Swapping side chains on a minibinder for an anthozoan kinase domain

The target is a deoxynucleoside kinase domain-containing protein from Anthozoa, the group that includes corals and sea anemones.

Target sequence: MLGTNGFTTSPKKALQNGFTRGHDMRKITVAIEGNIGSGKTTLLKYFRQNPIVEILEEPVKKWQNVGGSNILDLMYKDPKRWSYMFESYVLLSMMKLHHNTQKAPVRLLERSAYSAYFCFIENLHRNGLVTSVEYSIFQEWFEFLLEQQKPQLDLIIYLRTSPENCMKRVKMRSRSEESTVSMDLIQNLHERYEDWLIRKTKFHVPAPVVVVDGNQSLAELFEFYDANSQLLLGIKEVEVAE

Our starting point is a 78-residue minibinder: EEDDEDRFFPYEYTVGDYRIHQFITPSKGKLEVAVFIIDAETGKILKTLTYEFPVEDSSKETADAVAEEVAEKVLKEL

Folding the sequences together gives this model.
Amino acid sequence: MLGTNGFTTSPKKALQNGFTRGHDMRKITVAIEGNIGSGKTTLLKYFRQNPIVEILEEPVKKWQNVGGSNILDLMYKDPKRWSYMFESYVLLSMMKLHHNTQKAPVRLLERSAYSAYFCFIENLHRNGLVTSVEYSIFQEWFEFLLEQQKPQLDLIIYLRTSPENCMKRVKMRSRSEESTVSMDLIQNLHERYEDWLIRKTKFHVPAPVVVVDGNQSLAELFEFYDANSQLLLGIKEVEVAE
Amino acid sequence: EEDDEDRFFPYEYTVGDYRIHQFITPSKGKLEVAVFIIDAETGKILKTLTYEFPVEDSSKETADAVAEEVAEKVLKEL
Repeated sequence: MLGTNGFTTSPKKALQNGFTRGHDMRKITVAIEGNIGSGKTTLLKYFRQNPIVEILEEPVKKWQNVGGSNILDLMYKDPKRWSYMFESYVLLSMMKLHHNTQKAPVRLLERSAYSAYFCFIENLHRNGLVTSVEYSIFQEWFEFLLEQQKPQLDLIIYLRTSPENCMKRVKMRSRSEESTVSMDLIQNLHERYEDWLIRKTKFHVPAPVVVVDGNQSLAELFEFYDANSQLLLGIKEVEVAE
Repeated sequence: EEDDEDRFFPYEYTVGDYRIHQFITPSKGKLEVAVFIIDAETGKILKTLTYEFPVEDSSKETADAVAEEVAEKVLKEL
């Protein structure tokens, strides 16, 4: 607007030329949701360099060392034996992430306490790996923790990636514990996310949802992130809520 | 700020073909500023700048003054 050819613009002049005074905002929490292998790590990497963003990843290191045991490994090797124990700790640890002190204007969480219950525990119950009694206990814990903790969540990014592409990506980057991840698991988790965030059939959606097509090439995804950063960070309002 | 401060101050303005977004966050005795220089047509972030300003208070009035000073610095970067 103002010419920069040898002229100095004062703060008052910048304001007169369309400078909009800030309206203060509450710090924002965004959850990155999606299947195993959906591309969440790449999205988080993209935003790691953003100076208004802090990232809280799933606390996998905690799951790999609970009292000296790798409970993630136990879960993948024998899910019938270990599902209740493992998911109990996952739910607790994910709920604690929502309560970490937030320093940056925007915090991105790798998944949430909501998907731990709505997608992962739900899938284990449907597959008989968590009994009906165990599931009832999970429901009571989840409801109690929500009521007592009131975890902040302002936006959900659903990185929606086909099961086929998820499986390909798991094969390329899996942890040793994930060497047993099956297409059936990927397909079932896909349906849990679709029921929750797209069809909205069983579980409450606690925040607006932005759906990102995770099947795009890496270059296309980065261009999308470049063009939509404010929407993805919860700074720009979501106009379509389902 | 760190214990109870849940707020930050966003600012925006346009200069030529650029949209400028400034985010000011209080932090113990200073204001931290992040600036995004954005292509107004595409919405793509072209450049990011950061600044720190020692301050005696983190009021909205102080943040507004810092935002104006930052705007002058940004114009020199364009």

The site centers on a target strand running from His23 to Ile28, which pairs with the binder's first strand. Nearby lie the target's loop residues Phe19, Pro51, Ile52 and Pro105, and Gln230 on a helix. All structures here are models, and whether a swap helps, hurts or leaves binding alone is computed, not measured. Each trial is compared with the working design, the best one so far.

Q: Binder Phe8, on the first strand, shares a backbone hydrogen bond with target Met25 and packs against Met25 through Ile28 and Pro105. Does F8M at least match the starting design?

A: No, it is predicted to fall short. The variant has no reliable docked position. Flexible methionine probably replaces the flat ring poorly.

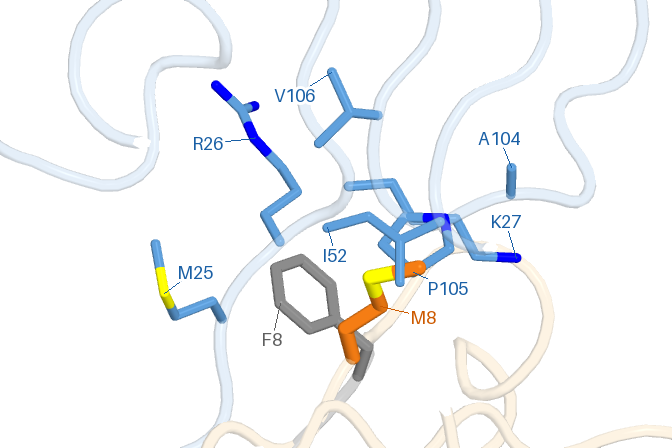
F8M laid onto the earlier pose near target Met25, Arg26, Lys27 and Pro105, with the old side chain gray, the new one orange and target residues blue. Dashes in these pictures mark polar contacts in a single prediction; the discussion ignores those that don't recur across predictions.

Q: Binder Glu5, in the first helix, hydrogen-bonds to target Lys27 through backbone. Is E5Q likely to make the binder stickier?

A: No, predicted binding is about the same. Gln5 keeps the bond, suggesting the charge matters little, although binder Ala67 loses touch with target Phe19. Glu5 stays.

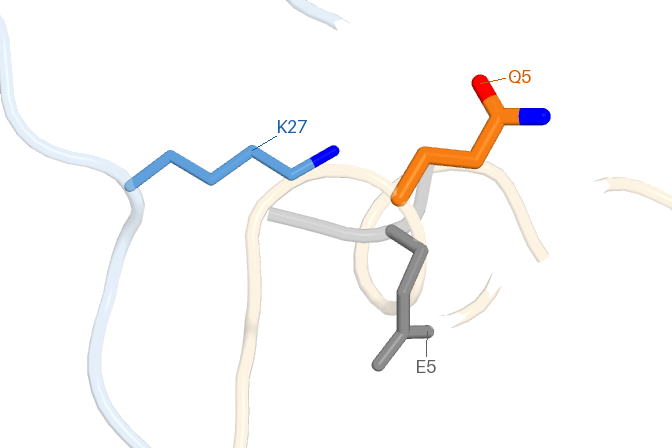
E5Q beside target Lys27.

Q: Binder His21, on the second strand, packs against target Gln230 and hydrogen-bonds to it. Is H21V worth synthesizing for tighter binding?

A: No, it is predicted to bind far worse, and its placement becomes uncertain. Valine is shorter and has no polar side-chain atoms, so it probably cannot partner the glutamine.

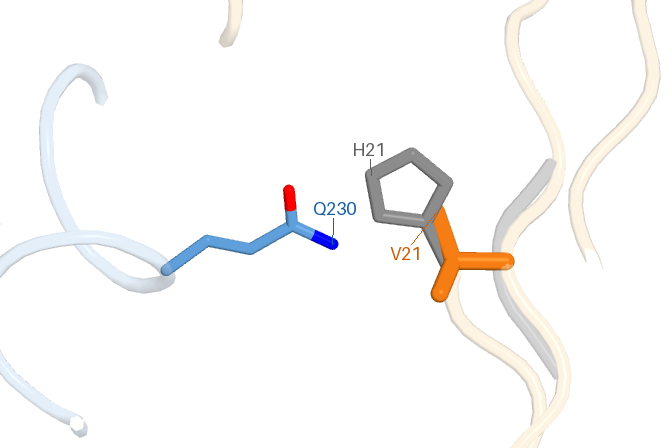
H21V beside target Gln230.

Q: Binder Asp6, in the first helix, forms a backbone-to-backbone hydrogen bond with target Lys27. Is binding lower or higher after D6N?

A: Higher, the prediction says, and Asn6 enters the working design. The backbone bond persists, while binder Arg7 stops packing on target Arg26. These contacts do not explain the gain.

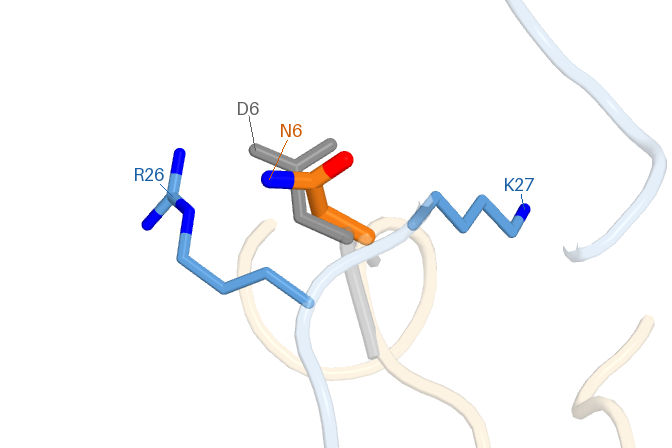
D6N near target Arg26 and Lys27.

Q: Binder Glu72, in the second helix, only grazes target Lys12. What does E72D do to binding?

A: Nothing notable, as modelled. The shorter aspartate brushes target Pro11 instead. Keeping the charge at such a marginal contact probably changes little, and Glu72 stays.

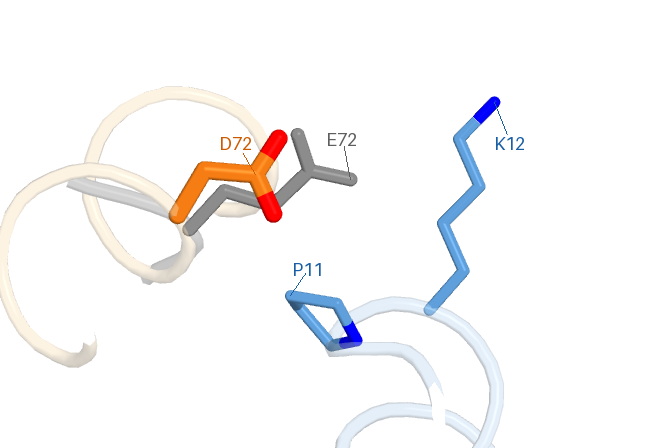
E72D near target Pro11 and Lys12.

Q: Binder Arg7, on the first strand, rests against target Asp24 and forms a salt bridge with it. Does R7D equal or beat the working design?

A: No, it is predicted to fall far short, with no dependable binding arrangement. The likely cause is that a negative charge now faces another, turning attraction into repulsion.

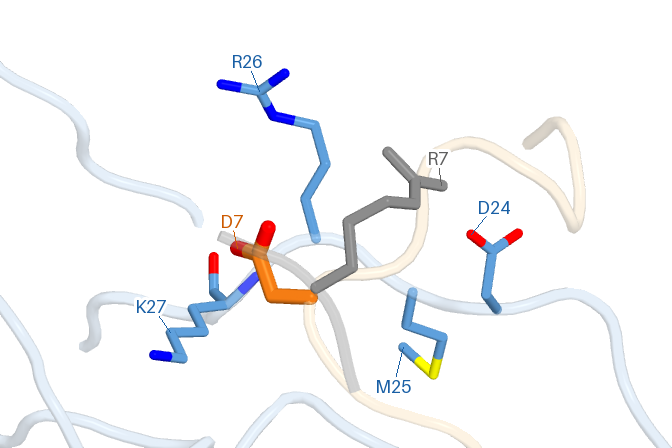
R7D laid onto the earlier pose, alongside target Asp24 through Lys27.

Q: Binder Phe36, on the third strand, lies against target Asn50, Pro51 and Ile52. Should F36Y make the binder stickier?

A: No, it is expected to be much less sticky. The model cannot place it with confidence. Tyrosine adds only a hydroxyl, so this spot may lack room for it, or a polar partner.

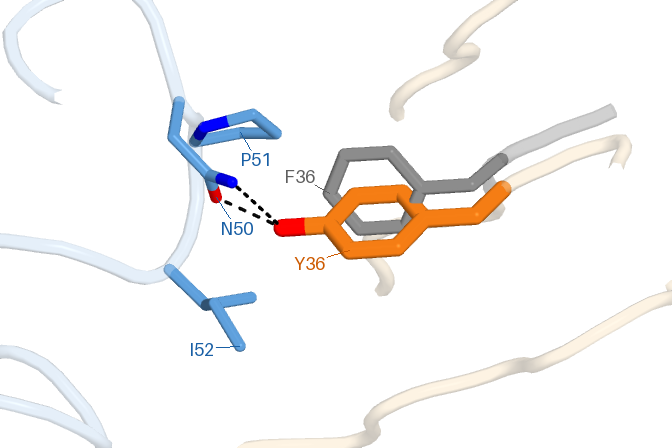
F36Y at target Asn50, Pro51 and Ile52.

Q: Back to binder Phe8, nestled against target Met25 through Ile28 and Pro105. Is F8Y worth making for a tighter grip?

A: No, predicted binding is far worse, again without a trustworthy pose. With methionine also losing, the pocket seems to want both the ring's shape and its nonpolar tip.

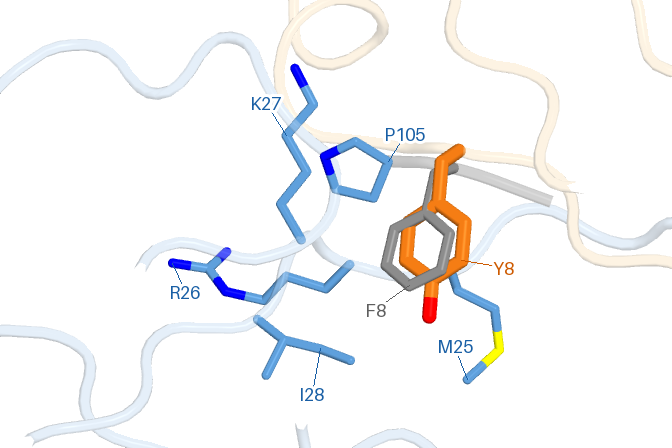
F8Y among target Met25 through Ile28 and Pro105.

Q: Binder Arg7 still holds its salt bridge to target Asp24. Is binding lower or higher after R7F?

A: Lower, by prediction. Phe7 packs along target Asp24, Met25 and Arg26 but cannot form the bridge. Elsewhere, binder Asp64 pairs with target Arg21, and binder Tyr13 leaves target Leu15. The Arg7 charge appears to be worth more than extra packing, and removing it costs less than reversing it.

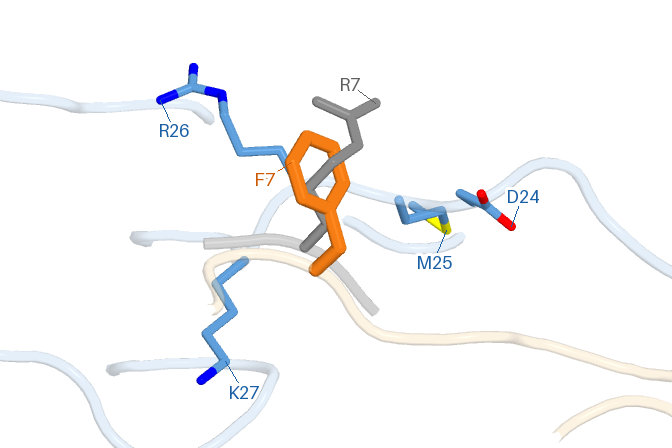
R7F alongside target Asp24 through Lys27.

Q: Binder Asn6 is bonded backbone-to-backbone with target Lys27. What does N6W do to binding?

A: It weakens predicted binding sharply, leaving the docking in doubt. Tryptophan is much bulkier than aspartate or asparagine and may crowd the spot where the backbones meet.

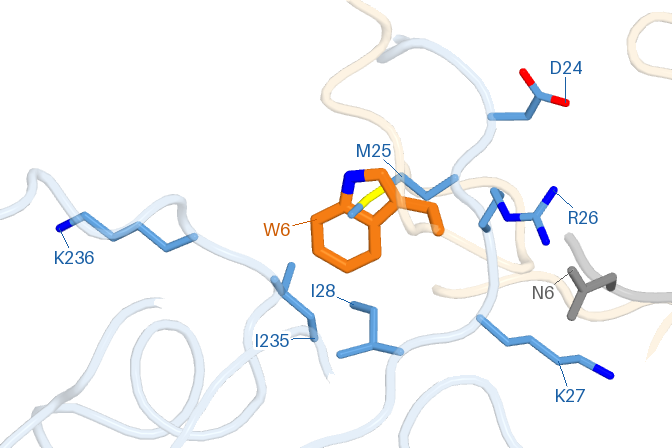
N6W laid onto the earlier pose, near target Asp24 through Ile28, Ile235 and Lys236.

Q: Binder Phe36 covers target Asn50, Pro51 and Ile52. Is F36L at least as good as the working design?

A: Yes, it is predicted to surpass it by a wide margin, and Leu36 is carried forward. Leucine touches only Pro51, while binder Thr25 and Thr50 lose their packing on target Pro105 and Pro51, respectively. Fewer contacts do not explain a gain, but the tyrosine result suggests a cramped spot that suits a smaller nonpolar residue.

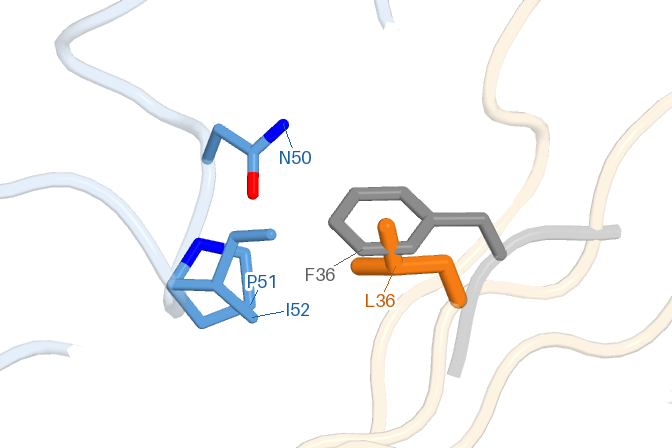
F36L at target Asn50, Pro51 and Ile52.

Q: Binder Glu41 sits in a loop with no lasting target contact. Is E41K likely to add stickiness?

A: No, computed binding is essentially unchanged. Lys41 finds no steady partner either, which probably makes the charge reversal harmless. Glu41 stays.

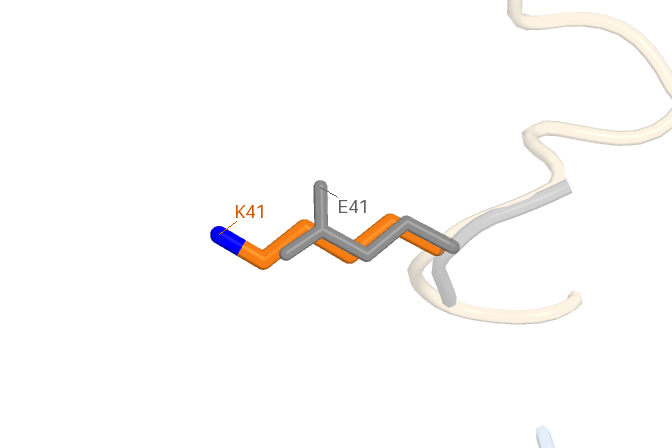
E41K, with no target residue close enough to draw.

Q: Binder Thr25, on the second strand, now just skims target Lys27, Lys103 and Pro105. Is T25L worth synthesizing for better affinity?

A: No, it is predicted to bind worse. Leu25 packs on target Pro105, while target Arg21 gains a salt bridge with binder Asp64 but also a like-charged neighbor in binder Lys60. The larger side chain may shift the binder unfavorably, though the contacts leave the cause open.

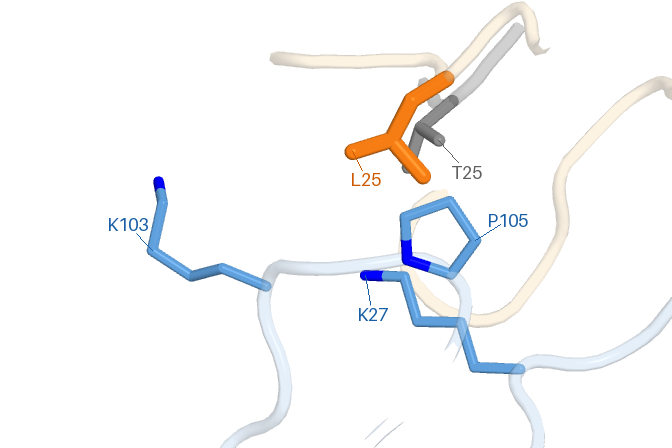
T25L near target Lys27, Lys103 and Pro105.

Q: On the binder, Pro10 in the first strand touches target Met25, Ala34 in the third strand touches target Pro51, and Lys60 in the second helix hydrogen-bonds to the backbone of target Gly22. Is binding lower or higher after P10F, A34I and K60L together?

A: Higher, as predicted, and all three join the working design. Phe10 packs on target Met25 and Ile235 and makes a backbone hydrogen bond with target His23, plausibly using the amide hydrogen that proline lacks. Ile34 covers target Pro51 and Ile52, and Leu60 trades the hydrogen bond for packing on Gly22.

Elsewhere, binder Tyr11 reaches target Gly22, binder Phe23 reaches target Pro105, and binder Thr42 bonds backbone-to-backbone with target Ala227. Better strand pairing and fuller nonpolar packing could both contribute, but no single swap can take the credit.

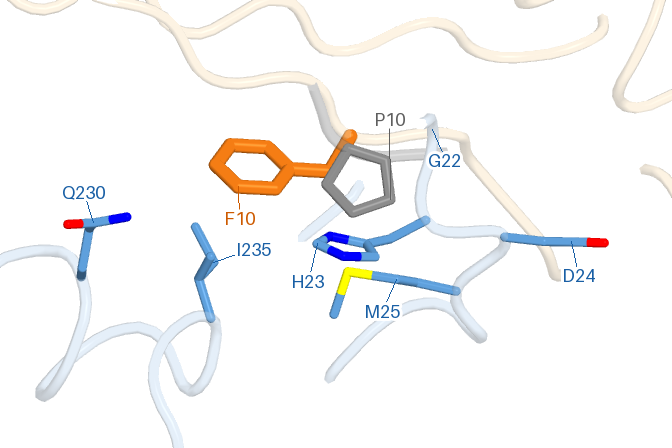
P10F near target Gly22 through Met25, Gln230 and Ile235.

Q: Binder Tyr13, on the first strand, leans on target Gly18 and Phe19. What does Y13F do to binding?

A: Predicted binding holds steady. Phe13 keeps no consistent target contact, while binder Phe10 adds packing on target His23. The tyrosine's contacts seem dispensable or compensated, and Tyr13 stays.

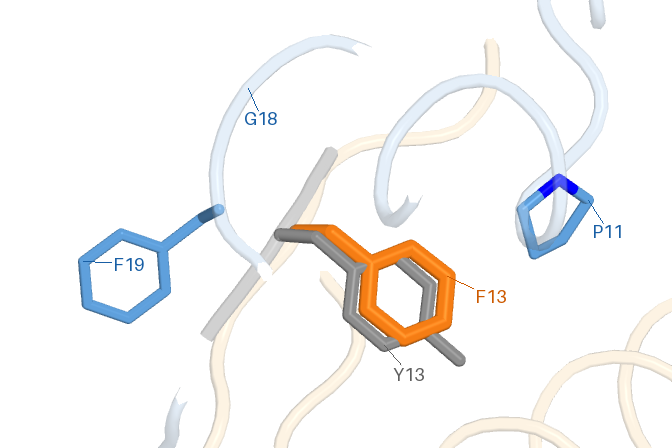
Y13F near target Pro11, Gly18 and Phe19.

The best design overall carries D6N, P10F, A34I, F36L and K60L. It is predicted to bind far better than the start, with a confidently modelled interface.

Final sequence: EEDDENRFFFYEYTVGDYRIHQFITPSKGKLEVIVLIIDAETGKILKTLTYEFPVEDSSLETADAVAEEVAEKVLKEL

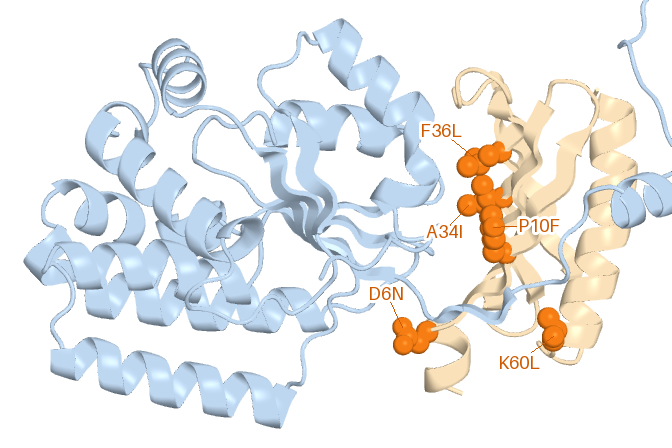
The final complex, with the target pale blue, the binder pale orange and the side chains that differ from the start as orange spheres.

So what does this target want? The predictions favor a binder that pairs its backbone along target His23 to Lys27. On the binder, they favor asparagine at 6, positively charged arginine at 7 facing target Asp24, phenylalanine at 8 between the target strand and Pro105, and hydrogen-bonding histidine at 21 against target Gln230. Over target Pro51, they prefer leucine at binder position 36 to either aromatic tried. The binder's nonpolar Phe10, Ile34 and Leu60 are favored as a set.

The predictions argue against tryptophan at binder position 6, losing or reversing the charge at 7, methionine at 8, an added hydroxyl on the ring at 8 or 36, valine at 21 and leucine at 25. Binder positions 5, 13, 41 and 72 tolerate the swaps tried, with no predicted benefit.